# Mutating a minibinder against herring ependymin

The binder covers a surface of ependymin from Atlantic herring (Clupea harengus) made mostly of β-strands, where aromatic and aliphatic side chains lie among polar and charged ones. Loops and a short stretch of helix complete the site.

Target sequence: EHQPCRPPPQTHGNLWVTAAKGAPASVGEFNYDSQARKLHFKDDALHVNKTDHLEMLIFFEEGIFYDIDSHNQSCHKKTLQSTYHCLEVPPNATHVTEGYLGSEFIGDQGVRMRKWRKRVPELDGVVTVATTSCGCVTLFATLFTDSNDVLVFNFLDVEMKVKNPLEVFVPPSYCDGVALEEEGDTFFGLFH

Starting 90-residue minibinder: GEIVYKGFGPQYLMSNKGLDDEIKKKFYALVDEFGHLRVDLLLAKDEEEREKVHKKAKKVLKKIAKLKGFKSSDLTVEYDDEMFTVTLRR

Structure prediction before any mutation:
Amino acid sequence: EHQPCRPPPQTHGNLWVTAAKGAPASVGEFNYDSQARKLHFKDDALHVNKTDHLEMLIFFEEGIFYDIDSHNQSCHKKTLQSTYHCLEVPPNATHVTEGYLGSEFIGDQGVRMRKWRKRVPELDGVVTVATTSCGCVTLFATLFTDSNDVLVFNFLDVEMKVKNPLEVFVPPSYCDGVALEEEGDTFFGLFH
Amino acid sequence: GEIVYKGFGPQYLMSNKGLDDEIKKKFYALVDEFGHLRVDLLLAKDEEEREKVHKKAKKVLKKIAKLKGFKSSDLTVEYDDEMFTVTLRR
């Protein structure tokens, strides 16, 4: 039917990620460059009822990510175990449904939505991504594994630009010379 | 009242835009609660379990709307196919 759409080249907004295992949600600001295949995510300091602060700079093309702690000025460079993510509709995803969120007839009070689904054997699960029909802006996504682990991603207040484009994807200076660690994680594992 | 928003509830209600820092703490606690209830809905085994969790999730969404200055009577919440649709009136 419909072919998967291509995402906007650059987006910025808030991302809200919830896991089934009762871990606190990851809530923060994201910047995504779909052409350069880079993501920056930094959690909101006011959300934390935990000691862990999450800041990640992910380079999907290179298969690495930086785990950044700006309070301690520490940085770990790690291997990204898989390039799969849910920031955009995955390639060869199946169209599931189309609908209108809100009102088609009240001007600017609705958006046509498409939902896409793909089985990803590397994750032993199914990724579902919902986007606007026009512009292909990701609204939410889920990973549902065969072992009933669930992640829910909500993309909020999305703008079609990145924040501080000359700086946002540049690792801080204290990441210089940091050795690549062999033990890493998948994109989805970063939010557990 | 006149409709000021109708659409995907999480897209609107879970936004922290325009909230001061003191309200954000209360907001995040409610959003955490809602997020876990949404996961519970996805894992529910039957319609009876879904209905119980759905009712709890609606209550939390109404509390979030109250933090944003809406009355409970100004909010209608529907849940279908993994989606919360809200109508907000003034």

Every structure and every effect on binding described here comes from computation, and none from experiment. Each trial mutates the baseline, meaning the best design so far. Mutations always refer to the binder, and target residues are labelled as such.

## Trial 1: R38Q/M83N

Q: R38, in helix 2, lies against target V152 and hydrogen-bonds to target N154, while loop residue M83 contacts target F140. What happens when both become neutral amides?

A: Predicted affinity rises, and both mutations enter the baseline. Q38 keeps the hydrogen bond but loses the valine contact, and N83 only grazes target K115 and F140. The bond apparently needs no positive charge, though neither mutation can be credited alone.

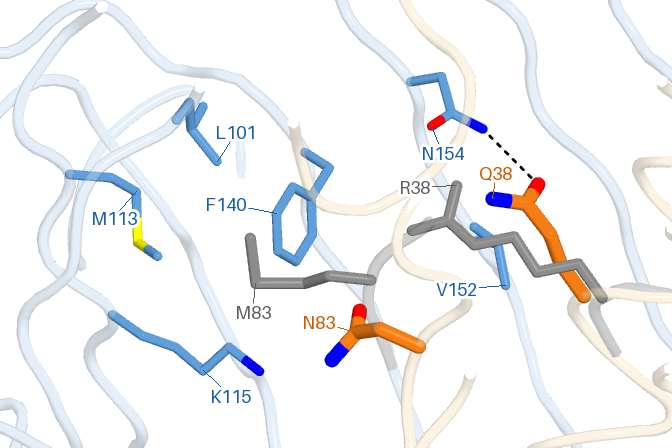
R38Q/M83N near target F140, V152 and N154, with old side chains gray, new ones orange and target residues blue. The close-ups each come from a single predicted structure, whose polar contacts are dashed; the text counts only contacts that most of the models share.

## Trial 2: V39T

Q: V39, in helix 2, rests on target T18, A20 and V150. How does similarly shaped threonine compare?

A: It ranks lower, so valine stays. T39 keeps those neighbors and adds target A19, which suggests that the cost lies in placing a hydroxyl in a largely nonpolar spot.

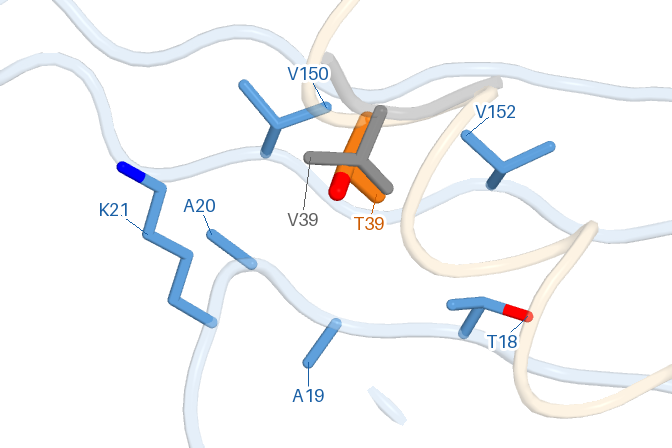
V39T beside target T18, A19, A20 and V150.

## Trial 3: Q11A

Q: From helix 1, Q11 hydrogen-bonds to the backbone of target L139 and F155 and leans on target L156. What does trimming it to alanine do?

A: The predicted effect is negative, and the baseline stands. A11 makes neither bond and scarcely reaches target L156, so lost bonding and packing probably explain the drop.

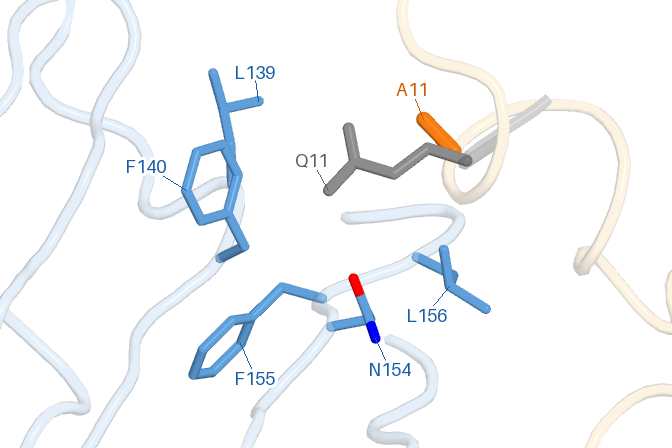
Q11A with target L139, F155 and L156.

## Trial 4: V39N

Q: V39 offers only hydrocarbon to target T18, A20 and V150. What if it carries an amide?

A: Predicted affinity falls, and the mutation is dropped. N39 hydrogen-bonds to target T18 and to the backbone of target T18 and A19. These bonds may not repay the lost packing and the cost of stripping water from the amide.

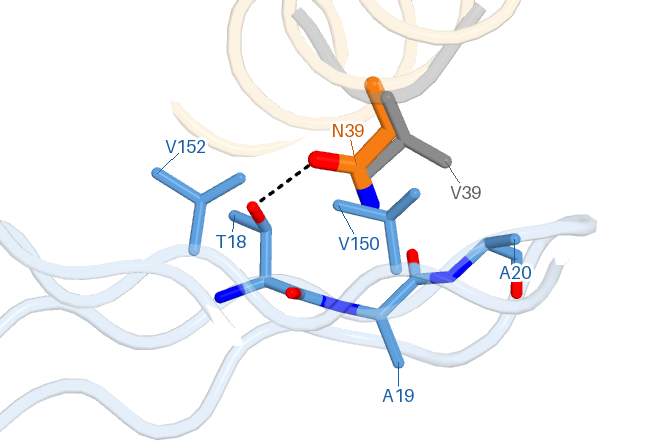
V39N among target T18, A19, A20 and V150.

## Trial 5: F8E

Q: Loop residue F8 sits against target L101, M113 and F140. How does a negative charge fare in place of its ring?

A: The design ranks higher and becomes the baseline. E8 still touches target M113 and F140 and forms a salt bridge with target K115, the likely source of the gain. Elsewhere, binder Q38 picks up target V152, and binder L42 meets target T142 and V150.

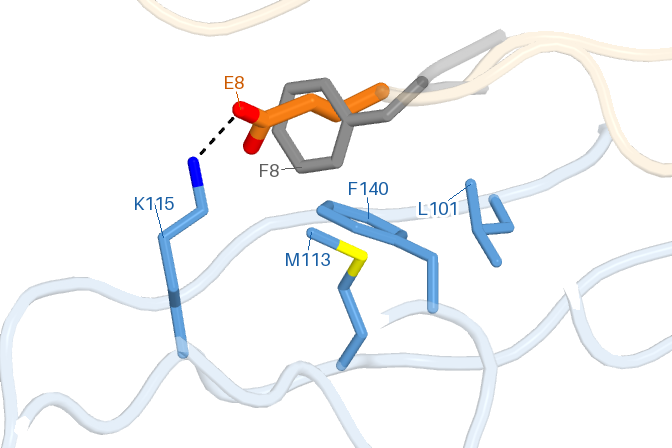
F8E near target L101, M113, K115 and F140.

## Trial 6: L75I/T85S

Q: Neither L75 in strand 1 nor T85 in strand 2 has a lasting contact with the target. Do conservative mutations here matter?

A: The predicted effect is positive, and both are carried forward. Neither new residue engages the target steadily, and binder E8 loses its packing against target M113 and F140. The contacts do not explain this gain.

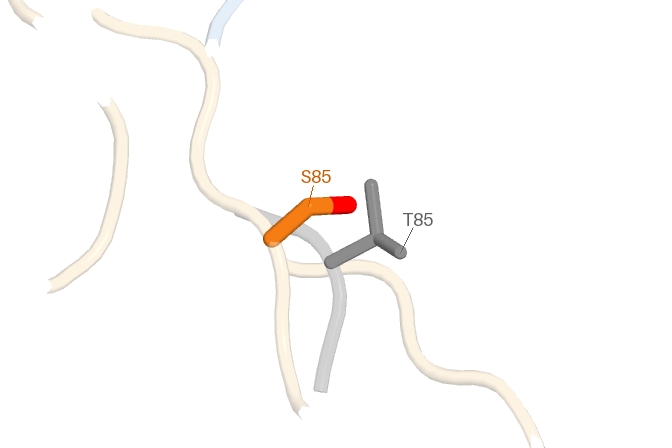
T85S, with no target residue close enough to draw.

## Trial 7: Q11N

Q: Q11 now hydrogen-bonds to target N154 and the backbone of target L139, and touches target L156. What follows from shortening it by one carbon?

A: Predicted affinity is lower, so glutamine remains. N11 bonds to the backbone of target L139 and F155 and still touches target L156, but lacks the bond to target N154. Glutamine's longer reach may suit this site better.

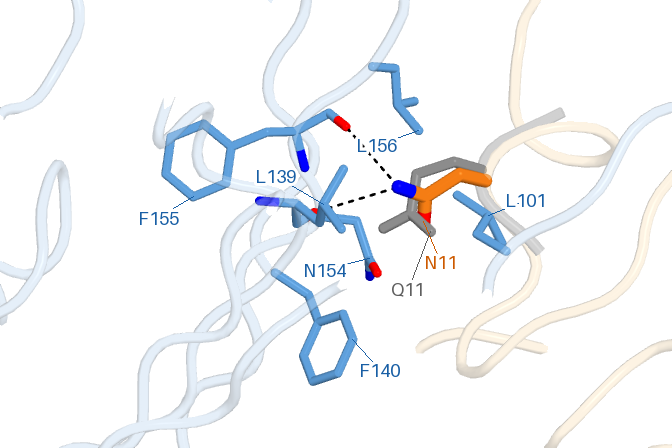
Q11N beside target L139, N154, F155 and L156.

## Trial 8: Q11P

Q: Q11 links helix 1 to target L139, N154 and L156. What does proline do in its place?

A: The design ranks far lower and is set aside. P11 only brushes target L156, the binder shifts its position, and helix 2 loses contacts with target T142, F144 and V152. Proline cannot replace the amide's bonds and may also distort helix 1.

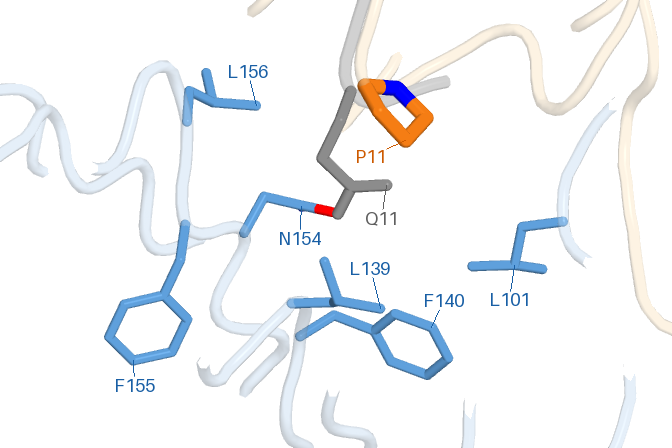
Q11P near target L139, N154 and L156.

## Trial 9: Q11N/D32S

Q: Q11 bonds to target L139 and N154, whereas D32 in helix 2 just skims target W16 and A25. How does shortening both turn out?

A: Predicted affinity is about unchanged, and the baseline is kept. N11 contacts target L101 and L156 without hydrogen bonds, and S32 lightly touches target W16, P24, A25 and N49. Since Q11N alone ranks lower, D32S may compensate, though these faint contacts do not show how.

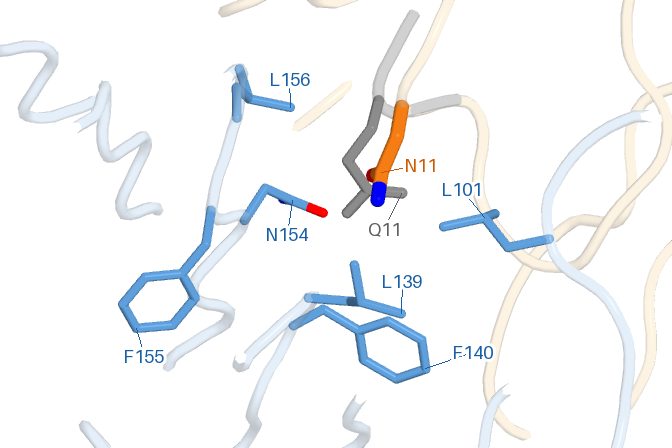
Q11N with target L101, L139, N154 and L156.

## Trial 10: Q11N/A29P

Q: A29, in helix 2, has no persistent target partner. What if it becomes proline while Q11, which engages target L139, N154 and L156, becomes asparagine?

A: The predicted effect is roughly neutral, and neither mutation is adopted. N11 retains only target L156, and P29 finds no steady partner. Binder I3 and Y5 gain contacts with target Q109, but why proline would offset Q11N is unclear.

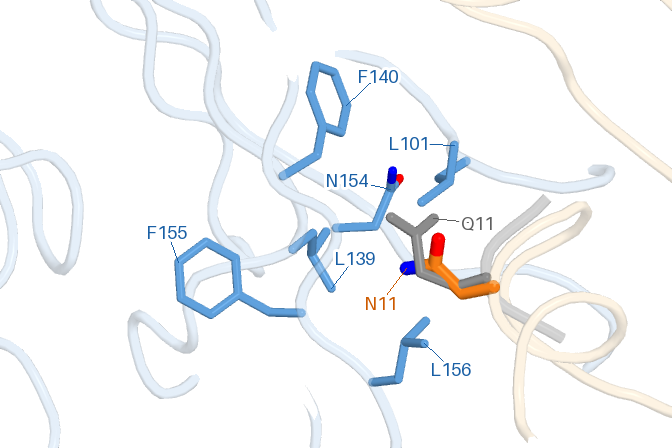
Q11N alongside target L139, N154 and L156.

## Trial 11: Q11K/V39I

Q: Q11 contacts target L139, N154 and L156, and V39 now rests on target T18 and V150. What comes of adding charge to the first and a carbon to the second?

A: Predicted affinity falls sharply, and the pair is discarded. K11 has no stable target contact and the binder shifts, while I39 sits on target T18, A19, A20 and V150. Losing glutamine's bonds is the likelier cause, but neither mutation is tested alone.

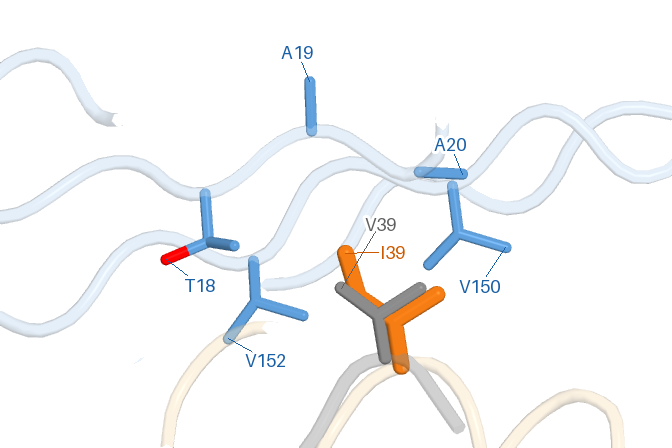
V39I among target T18, A19, A20 and V150.

## Trial 12: V31W

Q: V31, in helix 2, lies against target W16. How does a large aromatic side chain fare there?

A: It ranks much lower, and valine is retained. W31 contacts target W16, V27 and L156 and adds a backbone hydrogen bond to target W16. However, binder M14 and Y28 both lose target W16, suggesting that the bulky ring crowds out its neighbors.

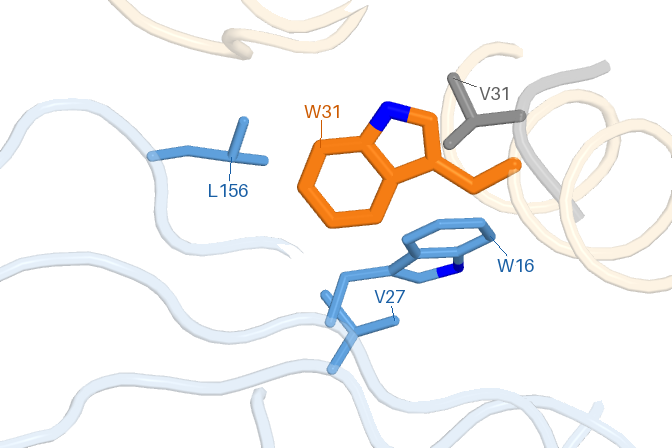
V31W beside target W16, V27 and L156.

## Trial 13: K6E/N83M

Q: In the binder's loops, K6 grazes target Q109 and N83 now rests on target F140. What results from reversing the charge at 6 and restoring methionine at 83?

A: Predicted affinity is higher, and the baseline takes both. E6 has no lasting target contact, while M83 lies against target F140. Methionine plausibly suits that ring better, but the charge change could also contribute.

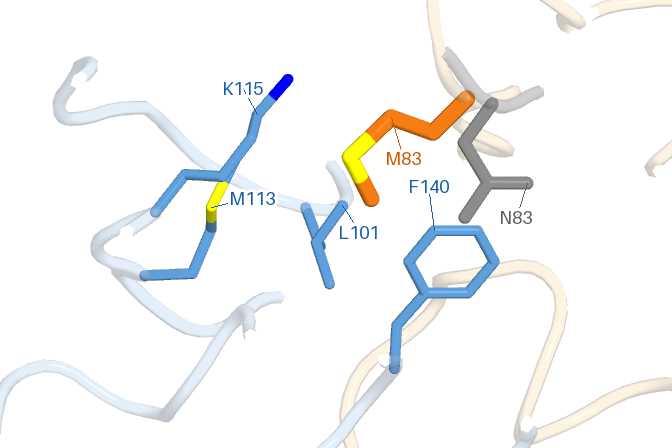
N83M near target M113, K115 and F140.

## Trial 14: Q11I/R89Y

Q: Q11 bonds to target N154 and touches target L156, while loop residue R89 hardly reaches target Q109. What happens when both become more hydrophobic?

A: The predicted effect is negative, leaving the baseline in place. I11 contacts target L101 instead, and Y89 meets target I106. The lost hydrogen bond is a plausible cause, although R89Y's share is unknown.

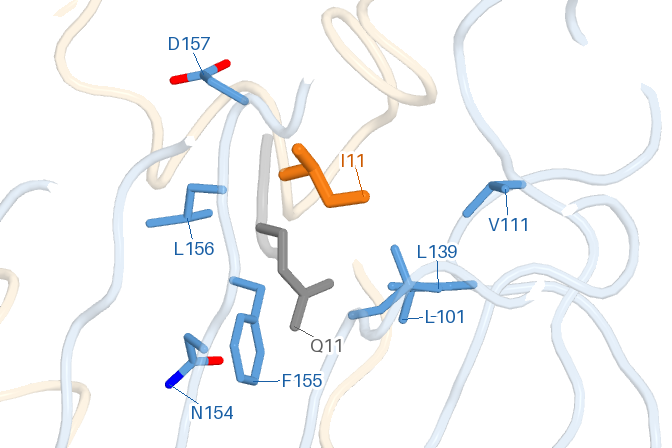
Q11I with target L101, N154 and L156.

## The final design: K6E/F8E/R38Q/L75I/T85S

The best design comes from trial 13 and ranks far higher than the start. Position 83 is back to its original methionine.

Final sequence: GEIVYEGEGPQYLMSNKGLDDEIKKKFYALVDEFGHLQVDLLLAKDEEEREKVHKKAKKVLKKIAKLKGFKSSDITVEYDDEMFSVTLRR

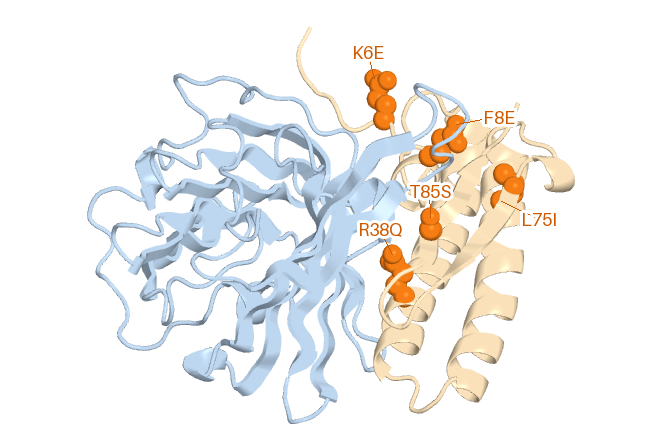
The final complex, with the target pale blue, the binder pale orange and side chains that differ from the start as orange spheres.

## What this target wants from a binder

The predictions favor nonpolar packing around a pair of hydrogen bonds. Binder M14, Y28 and V31 gather on target W16, while binder V39, L42 and L43 cover the patch around target V150. Position 31 favors compact valine over tryptophan, and position 39 favors it over polar residues of similar size. Glutamines at binder positions 11 and 38 bond to target N154, and no tested replacement of Q11 ranks higher.

Near target K115 and R117, the modelled interface uses acidic side chains: binder D80 and E82 form salt bridges there. Glutamate is also favored over phenylalanine at binder position 8, although its bridge is absent from the final model. Binder M83 supplies a hydrophobic partner for target F140.

The predictions argue against proline or loss of the amide at 11, great bulk at 31 and polarity at 39, even where the new side chain adds contacts.